The target is Gp8, or possibly one domain of it, with this sequence: MAKDGKHVIHAGGIFANPQLHREGAAAADTPPGTIGFFDNTTKKFTASADGNEAAILYVANYDYLRCKTVDDIIKAGDWVVAFHPTPGVFFNVPAAAGTYTKGQPLSVANGRVKAVGTDESVRCYVEEDRPYTIATAGDLLRVVIK

The starting design is a helical minibinder of 75 residues: HPITKEDVYRLIDELRRLARRVQRISYRDAYEVYEIIYLIAYPINNMEPSQEILDNAARNLRGVIALAERYLAAQ

Structure prediction before any mutation:
């Protein structure tokens, strides 16, 4: 059971579900919400190490086809359905430990969002209604794509 | 006894009723409940769900129902 009632990856915004995905086998064990890219050679969903591997970084859904949950890791080789990062969409994504405030710009490292650092690409913004503390790295934070 | 499709549909209906109550408090929080309903219904309606998938669906739905009930009670 996900922390604070977060139990989906697509957390609002535009409701156009089947037209907003890309798919492929997981390159490694992949927590739901992991931010990554599809490797051009292997075609596998690969967690983003530093947020710079591709112009488009996708967000892994949980294994909903088997009715699993956001707490169920997708094992290496298993099928990932991932969301296109469409402007205006809200996602619950794993975050680095820290306290986040609405509108804060975020970059990506190791498949997770974090506070943007110097010369890093902004990939999304915090969309929590109140200051929100991630005590454990990998817990889900609501974000919006700009 | 084994979970059936009809059991899953009854849980979905229960959760949908809770989602309407959540919506009166917060449309945003209700959206997440509606999203999980959609995602569970998809394999149940469009695939031939195995007993494992039906068991997963019931477990997931019961967990979200419990979360929604706690949310409403805390208001």
């Amino acid at each position: 059971m996900a922390k604070d009632g977060k139990h989906v990856i697509h957390a609002g915004g535009i409701f156009a579900n089947p037209q907003l995905h890309r798919e492929g086998a997981a390159a490694a064990d992949t927590p739901p919400g992991t931010i990554g890219f599809f490797d051009n050679t292997t075609k596998k969903f690969t967690a983003s190490a530093d947020g710079n591997e591709a112009a488009i970084l996708y967000v892994a859904n949980y294994d909903y086809l088997r009715c699993k949950t956001v707490d169920d890791i997708i094992k290496a080789g298993d099928w990932v359905v991932a969301f296109h990062p469409t402007p205006g969409v809200f996602f619950n994504v794993p975050a680095a430990a820290g306290t986040y405030t609405k509108g804060q710009p975020l970059s990506v490292a190791n498949g997770r969002v974090k506070a943007v650092g110097t010369d890093e690409s902004v990939r999304c913004y915090v969309e929590e209604d109140r200051p929100y503390t991630i005590a454990t790295a990998g817990d889900l934070l609501r974000v919006v794509i700009k | 006894h084994p979970i059936t499709k009809e059991d899953v549909y009854r849980l979905i209906d229960e959760l949908r009723r809770l989602a309407r109550r959540v919506q009166r408090i917060s449309y945003r929080d209700a959206y997440e409940v509606y999203e999980i309903i959609y995602l569970i219904a998809y394999p149940i309606n469009n695939m031939e769900p195995s007993q494992e998938i039906l068991d997963n669906a019931a477990r997931n739905l019961r967990g979200v129902i419990a979360l929604a009930e706690r949310y409403l009670a805390a208001q």

The site on Gp8 consists mostly of loops, notably D4 to G12 and Y62 to D72, with strand residues such as N92 and R142 alongside. The binder meets it with its second and third helices. All structures and outcomes here are computed by a structure prediction model, not measured, and real binding may differ. Each variant is made from the current lead, initially the starting design, and compared with it.

Problem: Is the predicted effect of E35→I on affinity positive, negative, or null?

Solution: Strongly negative. In the starting design, binder E35 on helix 2 rests against target V8 and hydrogen-bonds to target N17. Isoleucine cannot form that bond, which may explain the loss, but the variant's placement is too uncertain to describe its contacts.

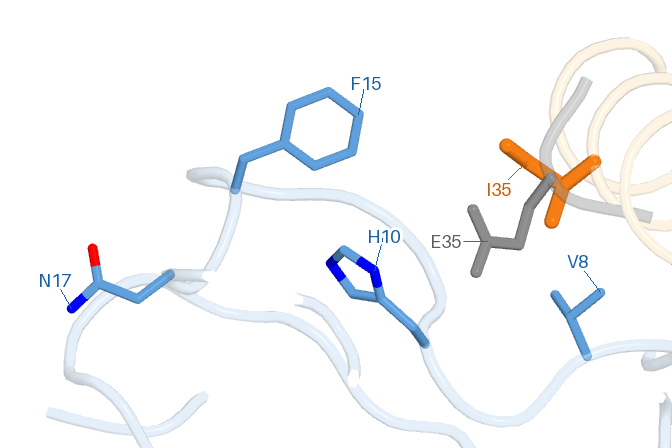
E35→I, with the old side chain in gray, the new one in orange, and target V8, H10, F15 and N17 in blue. Dashes in these pictures mark polar contacts in a single prediction; the text follows the consensus of the predictions, so the two can differ.

Problem: Is L67→W expected to let the binder engage the target more strongly?

Solution: Yes, far more strongly, and this variant becomes the current lead. On helix 3, leucine touches target M1 and G5, whereas tryptophan lies against G5 and H7. Its broad ring probably suits the exposed glycine backbone and nearby histidine. Binder N60 also gains a hydrogen bond to the backbone of target C67, although binder Y31 loses contact with target H10 and F15.

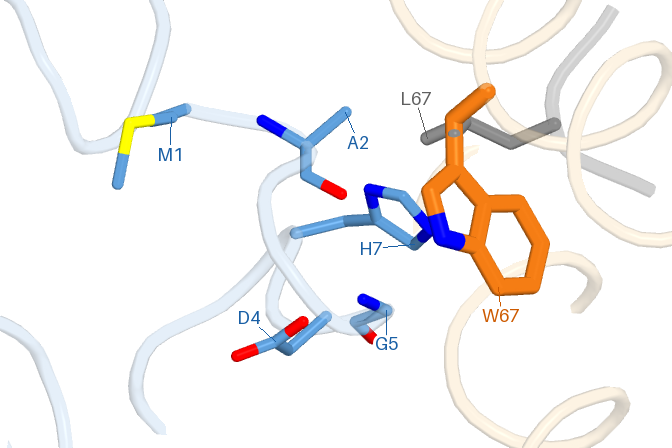
L67→W near target M1, G5 and H7.

Problem: Does E32→I make the binder stick better in the model?

Solution: No, it makes predicted binding much worse. Binder E32 on helix 2 hydrogen-bonds to target N92 and the backbone of target H7, and touches target V8. Isoleucine keeps only the V8 contact, suggesting that nonpolar contact cannot replace those bonds.

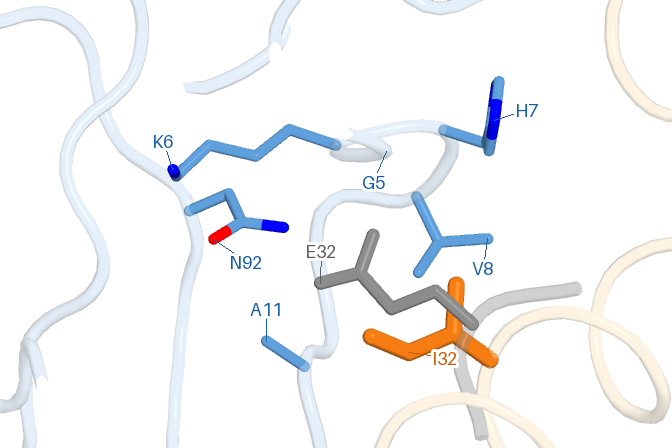
E32→I near target H7, V8 and N92.

Problem: Is the computed effect of N60→H on affinity positive, negative, or null?

Solution: Negative. Binder N60 on helix 3 hydrogen-bonds to the backbone of target C67 and K68 and touches T69. Histidine retains the K68 and T69 contacts and reaches target M1, but loses the C67 bond. The larger ring may fit this loop less well than the compact amide.

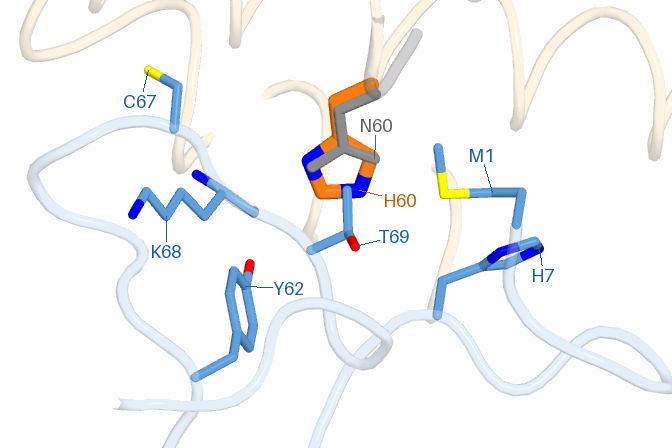
N60→H near target M1, C67, K68 and T69.

Problem: Will A57→T strengthen the binder's predicted hold on the target?

Solution: No, it weakens it greatly. Binder A57 on helix 3 sits against target C67, which threonine only grazes. The branched, partly polar side chain probably fits poorly where a methyl group sits comfortably. Added contacts with target K6 and H7 elsewhere do not compensate.

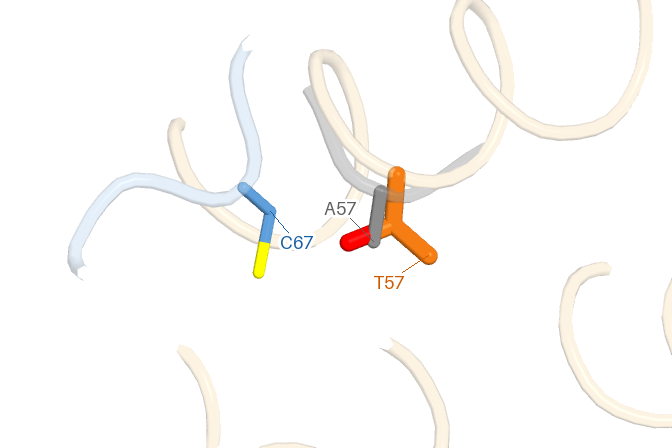
A57→T beside target C67.

Problem: Does E32→T improve predicted binding?

Solution: No, it makes it worse. Like isoleucine, threonine stays against target V8 but loses the hydrogen bonds to target H7 and N92. Its hydroxyl is polar, yet the side chain is probably too short to reach glutamate's partners.

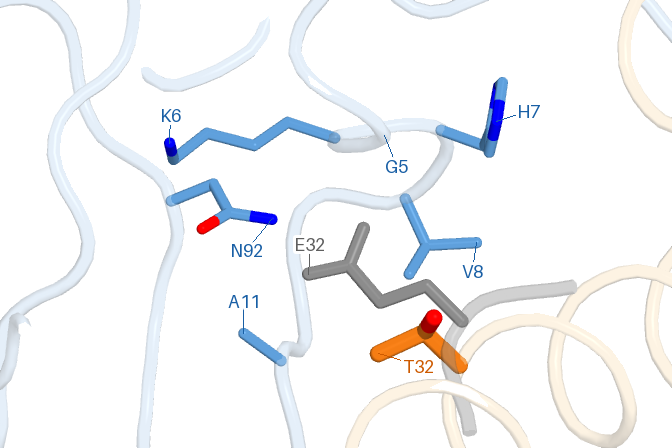
E32→T near target H7, V8 and N92.

Problem: Is the modelled effect of P43→Y on affinity positive, negative, or null?

Solution: Essentially null, so proline stays. Binder P43 on helix 2 only brushes target Y64, L65 and C67, while tyrosine makes fuller contact with Y64 and L65. The contacts do not explain why this brings no gain.

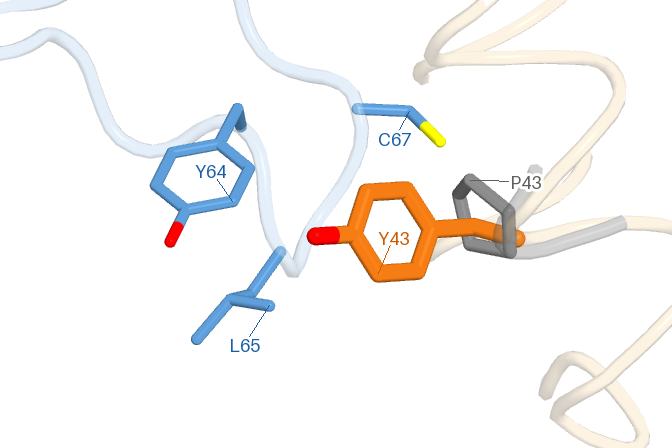
P43→Y near target Y64, L65 and C67.

Problem: Is I53→T predicted to let the binder engage the target more strongly?

Solution: Yes, more strongly, and the change joins W67 in the current lead. Both side chains touch target R66 and C67 from helix 3, so the differences lie elsewhere. Binder Y42 and P43 settle against target L65, and binder I44 meets target C67, while binder N60 loses its bond to the C67 backbone. The smaller threonine may let helix 2 sit closer to this loop.

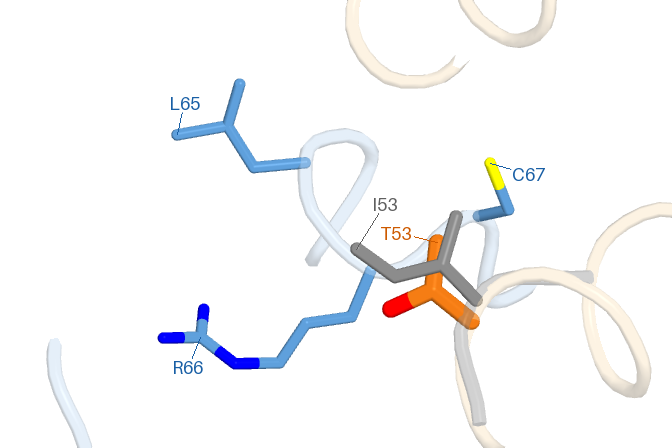
I53→T near target L65, R66 and C67.

Problem: Does R59→K make the binder stick better in the model?

Solution: No, predicted binding stays roughly where it was, and arginine is kept. Binder R59 on helix 3 forms a salt bridge with target D72. Lysine retains the positive charge but finds no lasting partner, suggesting that the bridge itself contributes little.

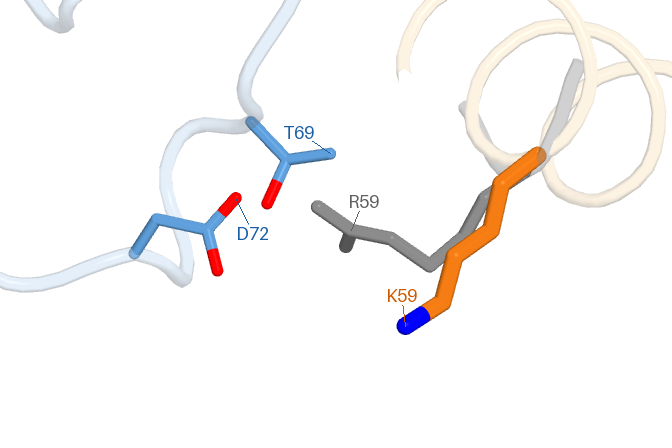
R59→K near target T69 and D72.

Problem: Is the expected effect of E6→A on affinity positive, negative, or null?

Solution: About null, and the current lead stands. Neither glutamate nor alanine makes a persistent target contact from this position on helix 1, which probably explains why removing the charge matters so little.

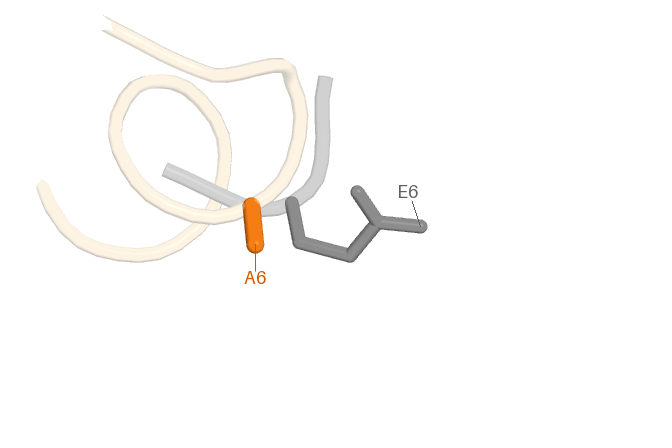
E6→A, with no target residue close enough to be drawn.

Problem: Will E32→K let the binder engage the target more strongly in the prediction?

Solution: No, far less strongly. In the current lead, binder E32 hydrogen-bonds to target N92 and the backbone of target H7 and V8. Lysine loses these bonds and brings a positive charge near target R142, where repulsion is likely. Binder R28, Y31 and I36 also lose contacts, though binder E35 gains some with target H10. Together with the isoleucine and threonine variants, this points to a need for a hydrogen-bond acceptor with glutamate's reach.

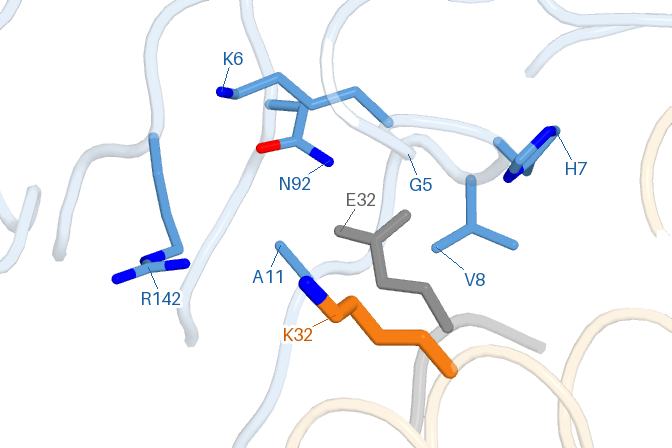
E32→K near target H7, V8, N92 and R142.

Problem: Is R59→Y expected to make the binder stick better?

Solution: No, it makes predicted binding worse. Tyrosine gives up the salt bridge to target D72 and leans on target T69. Since lysine loses that bridge without a clear penalty, the likelier cause is the bulky ring or the missing positive charge.

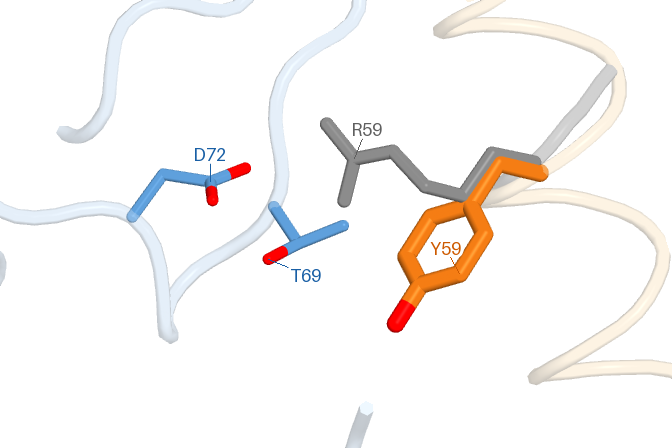
R59→Y near target T69 and D72.

Problem: Is the predicted effect of I36→V on affinity positive, negative, or null?

Solution: Positive, and the change is carried into the current lead. Binder I36 on helix 2 touches target H7, V8 and Y62, whereas valine, one carbon smaller, touches only H7. Lost contacts do not by themselves explain a gain, though the shorter side chain may relieve crowding.

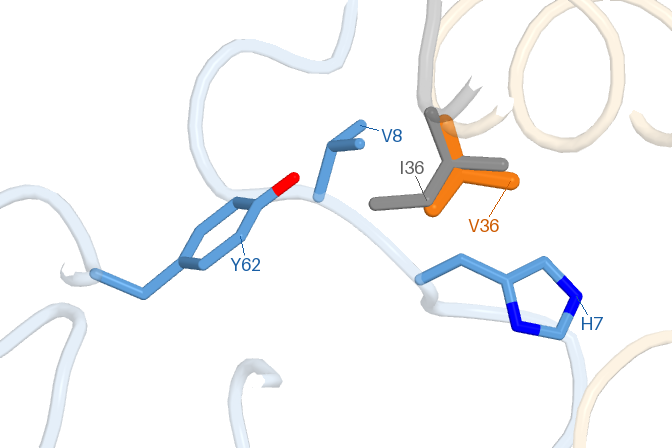
I36→V near target H7, V8 and Y62.

Problem: Is M47→L expected to let the binder hold the target more strongly?

Solution: No, about as strongly, so methionine stays. From this binder loop, either hydrophobic side chain only skims target L65. Binder P43 gains a contact with target C67, to no evident benefit.

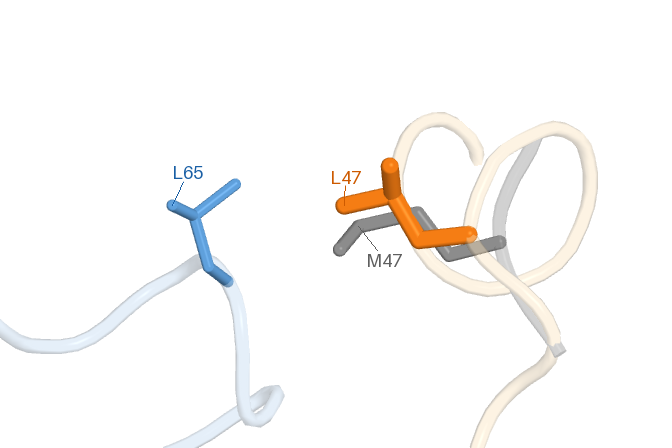
M47→L beside target L65.

Problem: Does R70→K improve modelled binding?

Solution: No, it remains much the same, and the change is not kept. One positive side chain replaces another on helix 3, and neither has a stable contact with the target, so there is probably little to gain or lose.

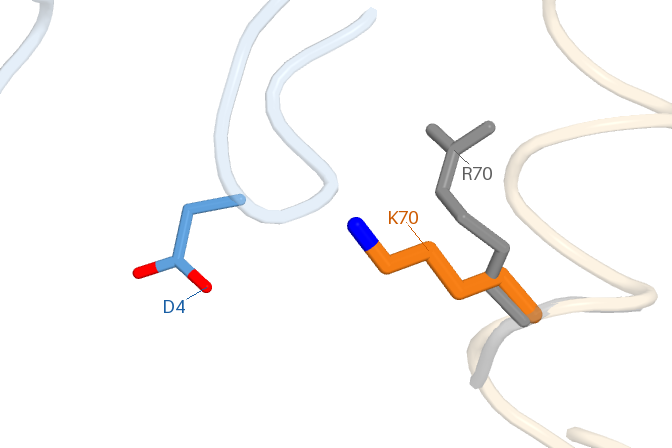
R70→K near target D4.

Problem: Is the computed effect of Y31→R on affinity positive, negative, or null?

Solution: Roughly null, so tyrosine stays. Binder Y31 on helix 2 lies against target A11 and G12. Arginine keeps only the G12 contact, and binder E32 no longer rests on target V8. The aromatic ring appears dispensable here, perhaps because arginine's long side chain covers some of the same surface.

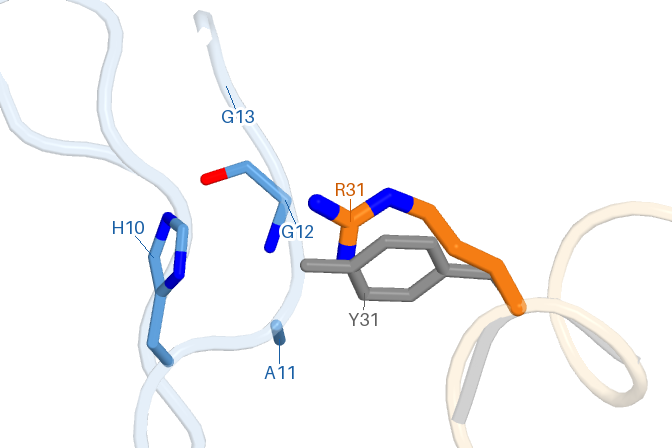
Y31→R near target H10, A11, G12 and G13.

The best design overall carries L67→W + I53→T + I36→V. Its interface is modelled with confidence, and it is predicted to bind far better than the starting design. Its sequence is: HPITKEDVYRLIDELRRLARRVQRISYRDAYEVYEVIYLIAYPINNMEPSQETLDNAARNLRGVIAWAERYLAAQ

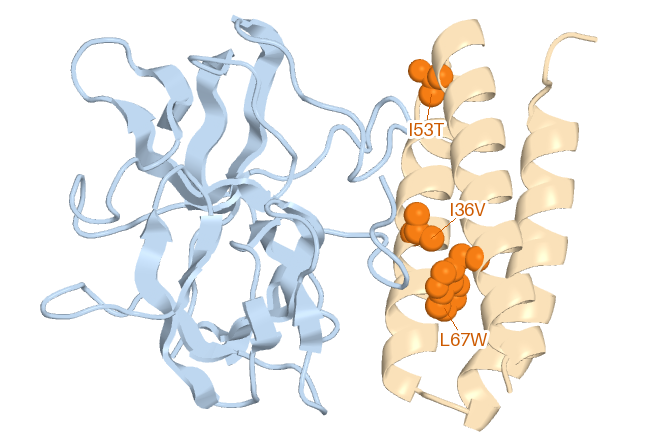
The whole final complex, with the target in pale blue, the binder in pale orange, and side chains that differ from the start as orange spheres.

The predictions favor a binder that holds both of the main loop stretches of the Gp8 site. Around target G5 to V8, they favor a broad aromatic tryptophan at binder position 67, a compact valine at 36, and glutamate at 32, where it reaches the target's backbone and N92. Glutamate is also strongly preferred to isoleucine at binder position 35. Around target L65 to T69, they favor a small alanine at binder position 57, threonine at 53, and asparagine at 60 to bond with the target's backbone.

The changes to avoid, by these predictions, are hydrophobic, short or positive replacements at binder position 32, isoleucine at 35, added bulk at 57 or 60, and tyrosine in place of a positive side chain at 59. Binder positions 6, 31, 43, 47 and 70 tolerate the replacements tried without benefiting from them. Overall, well-fitted side chains and well-placed hydrogen bonds appear to matter more than extra contact alone.